User: An aspartate on one helix of my target, a bacterial 2,3-bisphosphoglycerate-dependent phosphoglycerate mutase, is cradled by a loop of my 69-residue minibinder.

Target: MAKLVMIRHGQSEWNAKNLFNGWIDTKLSPLGIEQAKEAGQLLSETGIEFDHAYTSVLTRAIETLDFVLFEIGQMWIPESKSWRLNERNYGALQGLNKADAAKKWGDEQVHQWRRSYDVLPPLMDSYDEEVTVEGETYPSYDRRYADVPEGELPYGESLKVTLERVLPYWNDEISKKLLAGENVLIAAHGNSLRALAKHIEGISDDDIMGLEIANGQPIVYDLDDELKVVSKTILTKD

Starting binder: MLTPQEKRDYATAKRYRKAFLRGNDLDPSPQAYKLMKRMGAKAYALDQAEQLRVLSAYIDEIERKYGLQ

In silico complex, binder last:
């Protein structure tokens, strides 16, 4: 039996401003840092010892993992970063204010884009473009993606497409650790973790629309030798 | 006694209120979206503070209607 822990990064600066993040490399807000430390404190109380940590290539998830590993005294364990654990790519919506997008395209359309399993957002035009918010410029592409096959970089994703690019990493890397009896920690994003939870728990396309993952709230799975969920515990201070 | 719909809506509203008070960035679920729509709100056109106000008003209404705390 192996333990899998999944943590959505703490609040980002763009979460605090009600902006779509996606693949734009935003940082944790001050509250997000506190949420990451709290997640680590909750995990420390469980006594779980991890054998490997996984995260995305986006700063907010990496920062969250660092704070958690520090709080549990396990910064020295092996860790791996992969673009396959990046947040859902929101395409042309990235950097836009979520409320303004709803006013522009209509509340029902944004509902479909944000909650539906297989509805694509408006696609971005190019990775050569930058996103500018309040005078700060964010590139869409840099060398962290140099080894991604050209045809695999998304220009916008549904939750379904997100799951499709996460699954190879789960199947080829993460699940092999768990099958070997290793305990695994994942720090990633709201939609990428919803996608992974859908796979792990066998959640239907319709039911995944109701799954909510809060910032900095650890989800602890006990998995059997076939990676079936024996138990799921959500750690909270209350 | 709350109807089955009111039980789901009340539980949903309380869950989202707690999350928003803690600074969590949650998208409205289908249930939360539908509840806010019944309250006359376009959920995705509201920021978190505005959504919190709508949900709090609903919670107060239910608690008053049924004498809850």
């Amino acid at each position: 039996m192996a333990k899998l822990v999944m943590i959505r990064h703490g609040q980002s600066e763009w979460n605090a401003k009600n902006l779509f993040n996606g693949w734009i490399d935003t940082k944790l807000s001050p509250l997000g840092i506190e949420q990451a430390k709290e997640a680590g404190q909750l995990l420390s109380e469980t006594g779980i010892e991890f054998d490997h940590a996984y995260t995305s290539v986006l700063t907010r998830a990496i920062e969250t993992l660092d704070f958690v590993l520090f709080e549990i005294g396990q910064m020295w364990i092996p860790e791996s970063k992969s673009w396959r654990l990046n947040e859902r790519n929101y395409g042309a919506l990235q950097g836009l204010n979520k409320a303004d997008a709803a006013k522009k395209w209509g509340d029902e359309q944004v509902h479909q884009w944000r909650r539906s399993y297989d509805v694509l957002p408006p696609l971005m035009d190019s990775y050569d473009e930058e996103v500018t918010v309040e005078g700060e410029t964010y590139p869409s592409y840099d060398r962290r993606y140099a080894d991604v096959p050209e045809g695999e970089l998304p220009y916008g994703e549904s939750l379904k497409v997100t799951l499709e690019r996460v699954l190879p990493y789960w199947n080829d890397e993460i699940s092999k650790k768990l099958l070997a009896g290793e305990n695994v920690l994942i720090a990633a994003h709201g939609n990428s973790l919803r996608a992974l939870a859908k796979h792990i728990e066998g959640i239907s396309d319709d039911d995944i629309m109701g799954l909510e993952i809060a910032n900095g709230q650890p989800i602890v799975y006990d998995l059997d030798d076939e990676l079936k969920v024996v138990s799921k515990t959500i750690l909270t201070k209350d | 006694m709350l109807t089955p719909q009111e039980k789901r809506d009340y539980a949903t509203a309380k869950r989202y209120r707690k999350a928003f008070l803690r600074g969590n960035d949650l998208d409205p679920s289908p249930q939360a979206y539908k509840l806010m729509k019944r309250m006359g709100a376009k959920a995705y056109a509201l920021d978190q503070a505005e959504q919190l106000r709508v949900l709090s008003a609903y919670i107060d209404e239910i608690e008053r209607k049924y004498g809850l705390q």

How do the two meet?

Expert: That aspartate is target D107, which hydrogen-bonds to the backbone of binder residues 43–45. Another binder loop, residues 23–27, reaches target R8, K98, R114 and N215, while the first helix meets target E212 and D238. Every structure and outcome here is a computer prediction, with nothing measured.

User: Do R22I and D25Y together make the binder stick better?

Expert: No, predicted binding is far worse. Binder R22, in the first helix, forms a salt bridge with target D238, and loop residue D25 pairs with target R8 and K98. The edits remove both charges and leave no reliable pose, though neither can be blamed alone. The starting design remains the incumbent, the best so far.

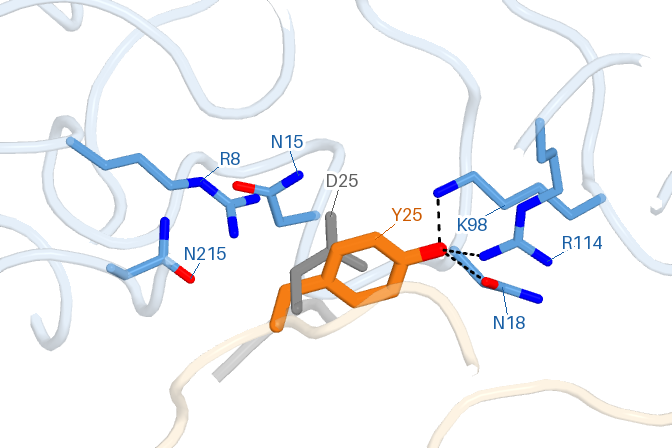
D25Y, with the old side chain gray, the new one orange, and target residues including R8, K98 and N215 blue. Dashes in these pictures mark polar contacts in a single prediction; the description keeps to bonds found in a majority of the models.

User: Where does the mutant with L26N and Y33Q stand against the incumbent?

Expert: Far behind in the predictions. Binder loop residue L26 rests against target A214, while Y33, in the second helix, lies against target H111 and hydrogen-bonds to D107 and E108. With two amides instead, the binder has no dependable placement, perhaps for lack of nonpolar surface.

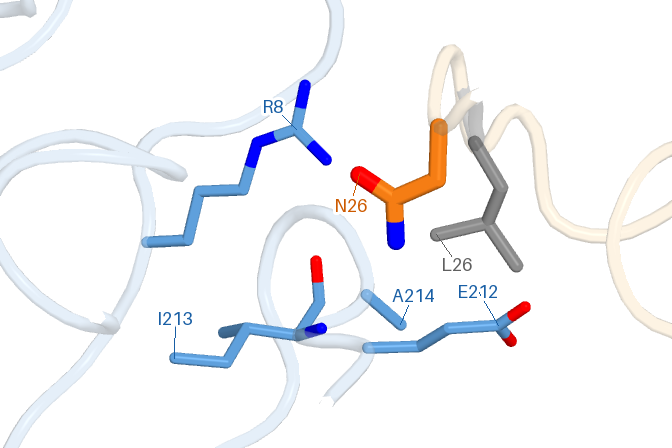
L26N beside target R8, E212, I213 and A214.

User: Would N24F with Y33L make the binder better?

Expert: Probably not; predicted binding looks much worse. Binder loop residue N24 hydrogen-bonds to the backbone of target N215. Neither new side chain can supply the hydrogen bonds of the one it replaces, which may explain why no convincing complex emerges.

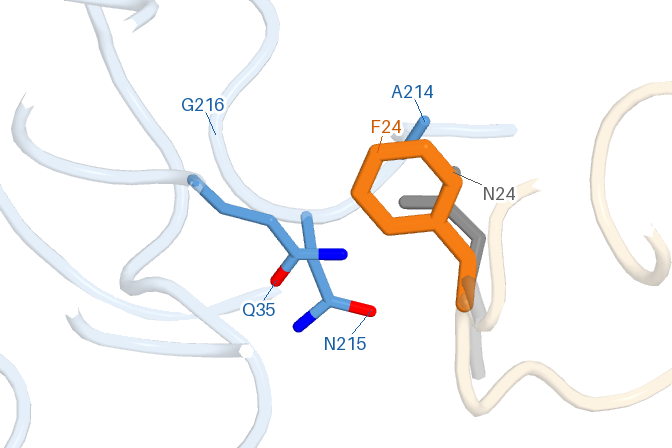
N24F laid onto the earlier pose, near target Q35, A214 and N215.

User: Is complex formation favoured or disfavoured by Y44F with L46F?

Expert: Disfavoured, as modelled. Binder loop residue Y44 nestles against target D107, V110, H111 and R114, hydrogen-bonding to H111. F44 only grazes D107, while position 46, previously peripheral, takes over that patch. The loop appears to shift, and binder A45 loses its backbone bond to target D107.

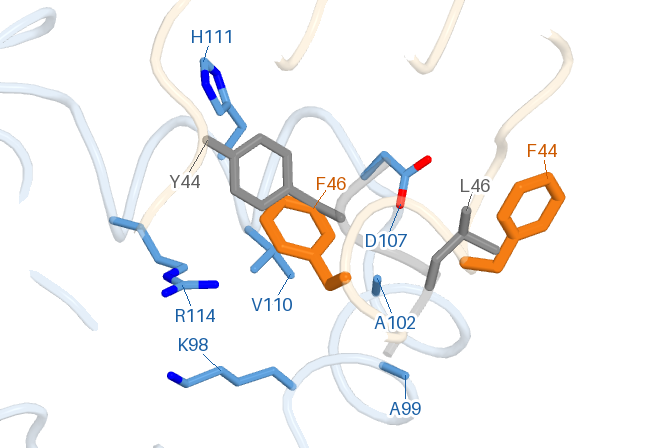
Y44F and L46F near target D107, V110, H111 and R114, with the old binder laid onto the new pose.

User: Is Y44N predicted to strengthen or weaken binding?

Expert: To strengthen it, and this mutant becomes the incumbent. Binder N44 keeps the backbone bond to target D107 and the packing against V110 and H111, and adds hydrogen bonds to D107 and R114. An amide both donates and accepts, plausibly suiting these oppositely charged neighbours enough to offset losing the bond to H111 and binder A45's backbone bond.

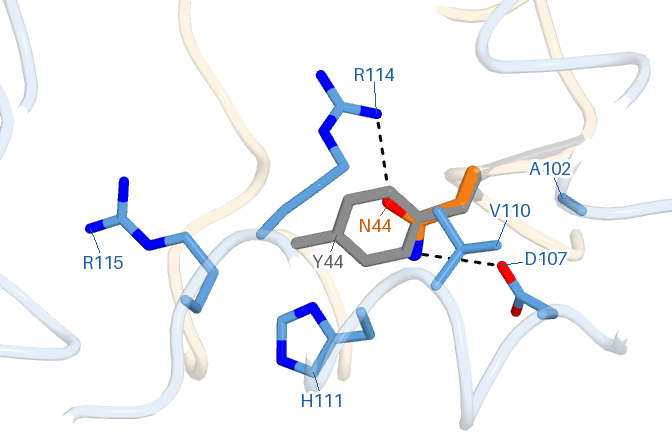
Y44N among target D107, V110, H111 and R114.

User: Does S29Y help the binder stick?

Expert: No, computed binding falls sharply. Binder loop residue S29 hydrogen-bonds to target E212, whereas tyrosine leans against E212 and A214. Its bulk seems to displace the loop: contacts with target R115 appear, but binder D25 loses backbone bonds to target R8 and N215.

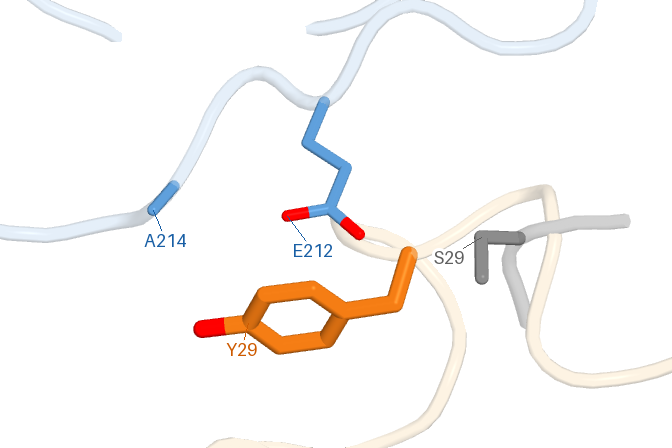
S29Y beside target E212 and A214, with the old binder laid onto the new pose.

User: Where does Y33R stand relative to the incumbent?

Expert: Far behind in predicted binding. Binder Y33 packs against target D107, E108 and H111 and hydrogen-bonds to both acids. Arginine gives no trustworthy pose, suggesting that complementary charge cannot replace the ring and its hydroxyl.

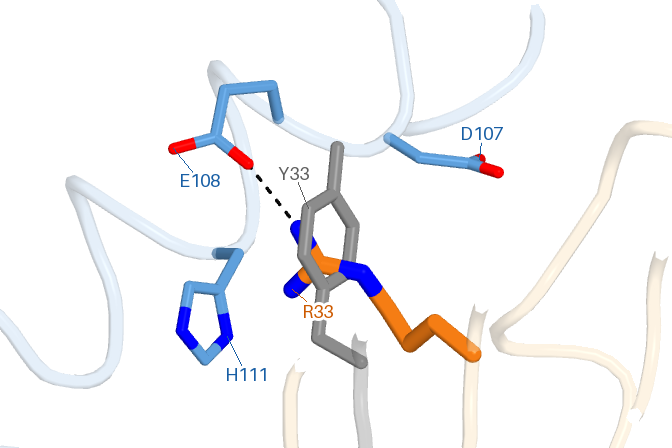
Y33R facing target D107, E108 and H111.

User: Would A45G improve the binder?

Expert: Probably not; the prediction is much worse. Binder loop residue A45 only brushes target A99, A102, K103 and D107, so its contacts hardly explain why the mutant lacks a settled pose. Glycine may make the loop too flexible.

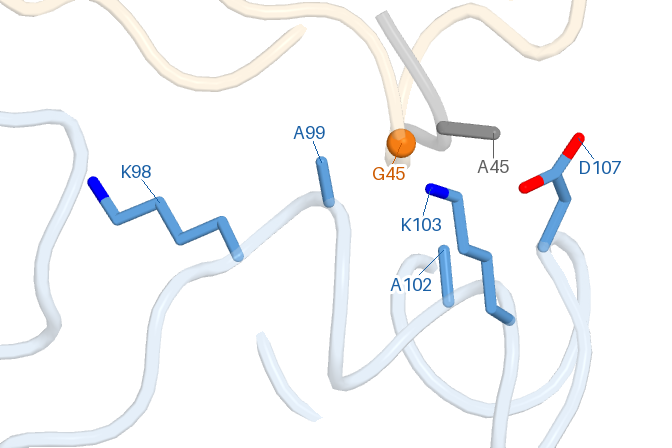
A45G near target A99, A102, K103 and D107.

User: Does N44D favour or disfavour the complex?

Expert: It is predicted to disfavour it strongly. Binder N44 hydrogen-bonds to both target D107 and R114. Aspartate lacks the amide's donor and probably repels D107, and no reliable arrangement is found.

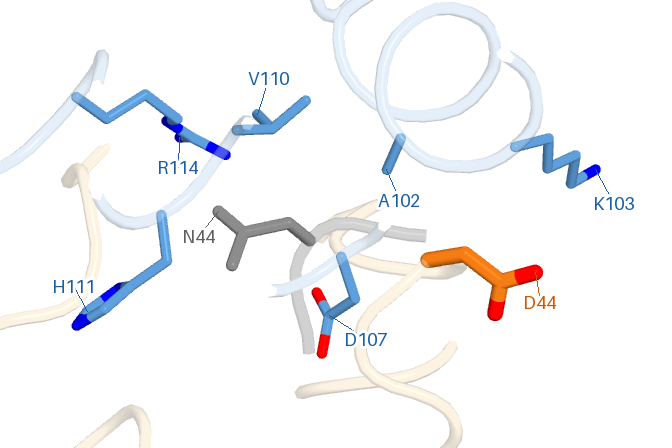
N44D laid onto the earlier pose, near target D107, V110 and R114.

User: Should Y16K strengthen or weaken binding?

Expert: It is expected to weaken it greatly. Binder Y16, in the first helix, lies against target E212 and hydrogen-bonds to it. Lysine could pair with that acid in principle, yet the binder's placement becomes uncertain, so the ring's packing may matter more.

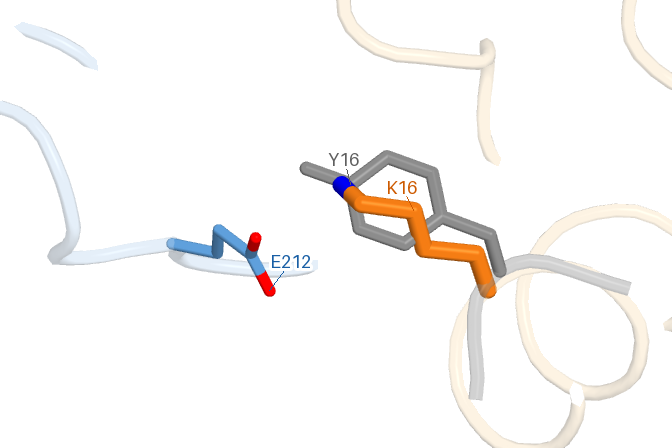
Y16K laid onto the earlier pose, beside target E212.

User: Does Y33K make the binder hold on better?

Expert: No, modelled binding is far worse. Tyrosine's fit against target D107, E108 and H111 gives way to no credible pose. Like the other replacements at binder position 33, lysine lacks the aromatic ring this patch seems to prefer.

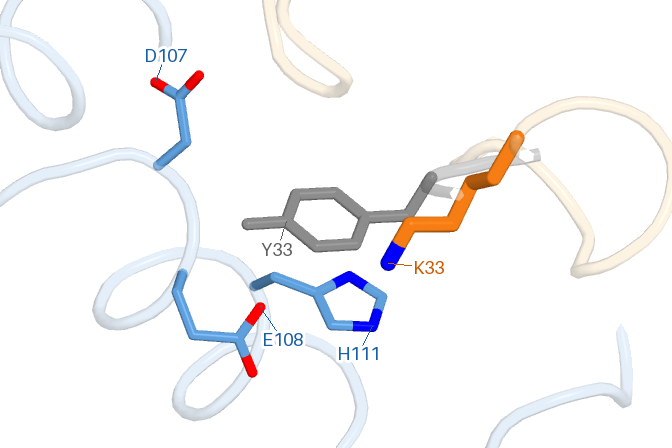
Y33K facing target D107, E108 and H111.

User: How does N24Q compare with the incumbent?

Expert: It is predicted to fall far behind. Binder Q24, like N24, touches target A214 and N215 and bonds to the N215 backbone. The contacts do not explain the drop; the longer side chain might be strained.

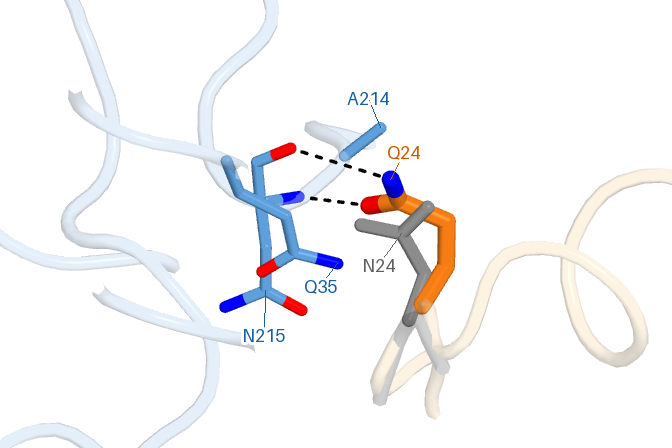
N24Q near target Q35, A214 and N215.

User: Would K18R with P30D make a better binder?

Expert: Probably, yes; predicted binding improves, and both edits join Y44N in the incumbent. Binder position 18, in the first helix, only skims target D238 either way. In the second helix, D30 keeps proline's packing against target M209 and adds a hydrogen bond to H111 and a backbone bond with M209, plausibly through the NH that proline lacks. That points toward P30D, but no mutant separates the edits.

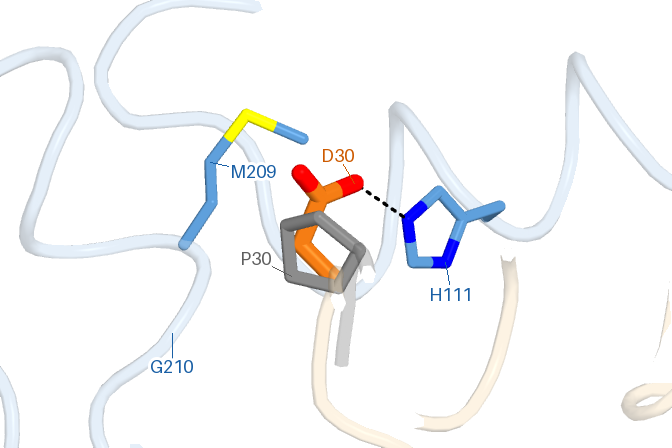
P30D beside target H111, M209 and G210.

User: Is complex formation favoured or disfavoured by L2M?

Expert: Favoured in the prediction, so the incumbent gains L2M. Neither residue, near the binder's N terminus, makes lasting contact with the target. Binder N24 and D25 gain hydrogen bonds to target Q217 and Q35 respectively, but how the edit would cause that is unclear.

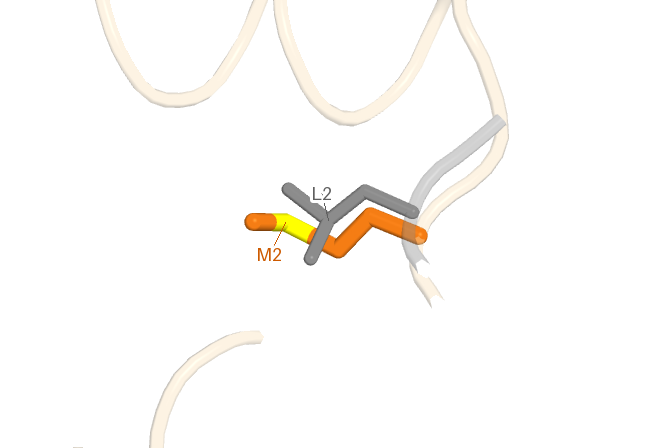
L2M, with no target residue close enough to draw.

User: Is D30E predicted to strengthen or weaken binding?

Expert: To weaken it greatly. Binder E30 still bonds to target H111 but loses both the packing and the backbone bond with M209. The extra methylene may push the helix away. Binder N24 also loses its bond to target Q217, and D25 its hold on target Q11.

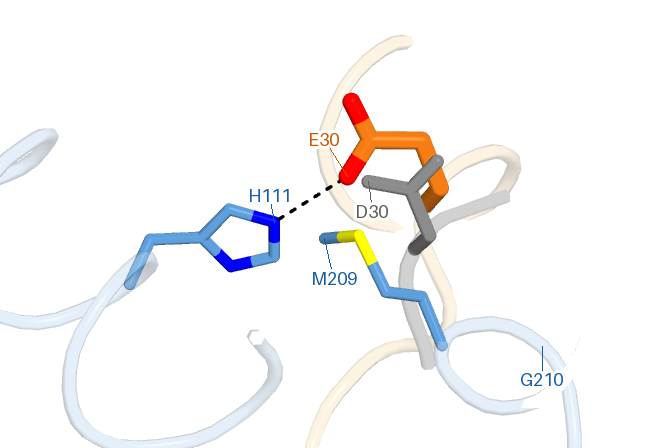
D30E beside target H111, M209 and G210.

User: Which design comes out best overall?

Expert: The one carrying L2M, K18R, P30D and Y44N. It has a confidently modelled interface and is predicted to bind far better than the start.

Final binder: MMTPQEKRDYATAKRYRRAFLRGNDLDPSDQAYKLMKRMGAKANALDQAEQLRVLSAYIDEIERKYGLQ

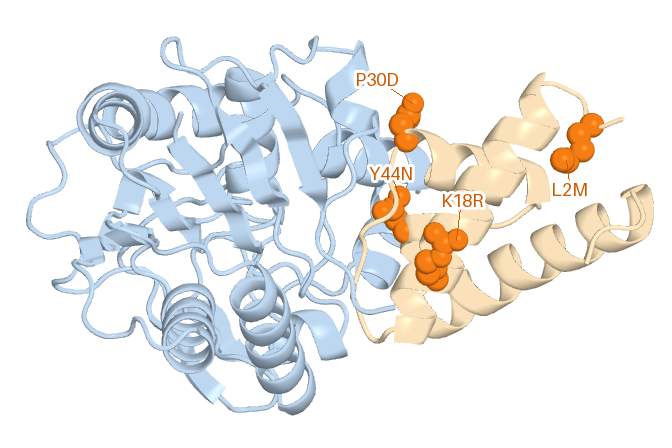
The final complex, with the target pale blue, the binder pale orange and the side chains that differ from the start as orange spheres.

User: What does this target want from a binder?

Expert: The predictions favour closely fitted polar contacts backed by packing. Around target D107, E108, H111 and R114, they prefer tyrosine at binder position 33, a small neutral amide at 44, and alanine over glycine at 45. Along target M209 to Q217, they favour the binder's short N24, S29 and D30, with Y16 and L26 supplying packing. Binder D25 hydrogen-bonds to target Q11, Q35 and N215, and salt bridges join binder R15 to target E212, R22 to target D238, and D27 to target R8 and R114.

The predictions argue against lengthening binder residues 24, 29 or 30, placing an acid at 44, or trading Y16 or Y33 for a positive charge merely because the target nearby is acidic.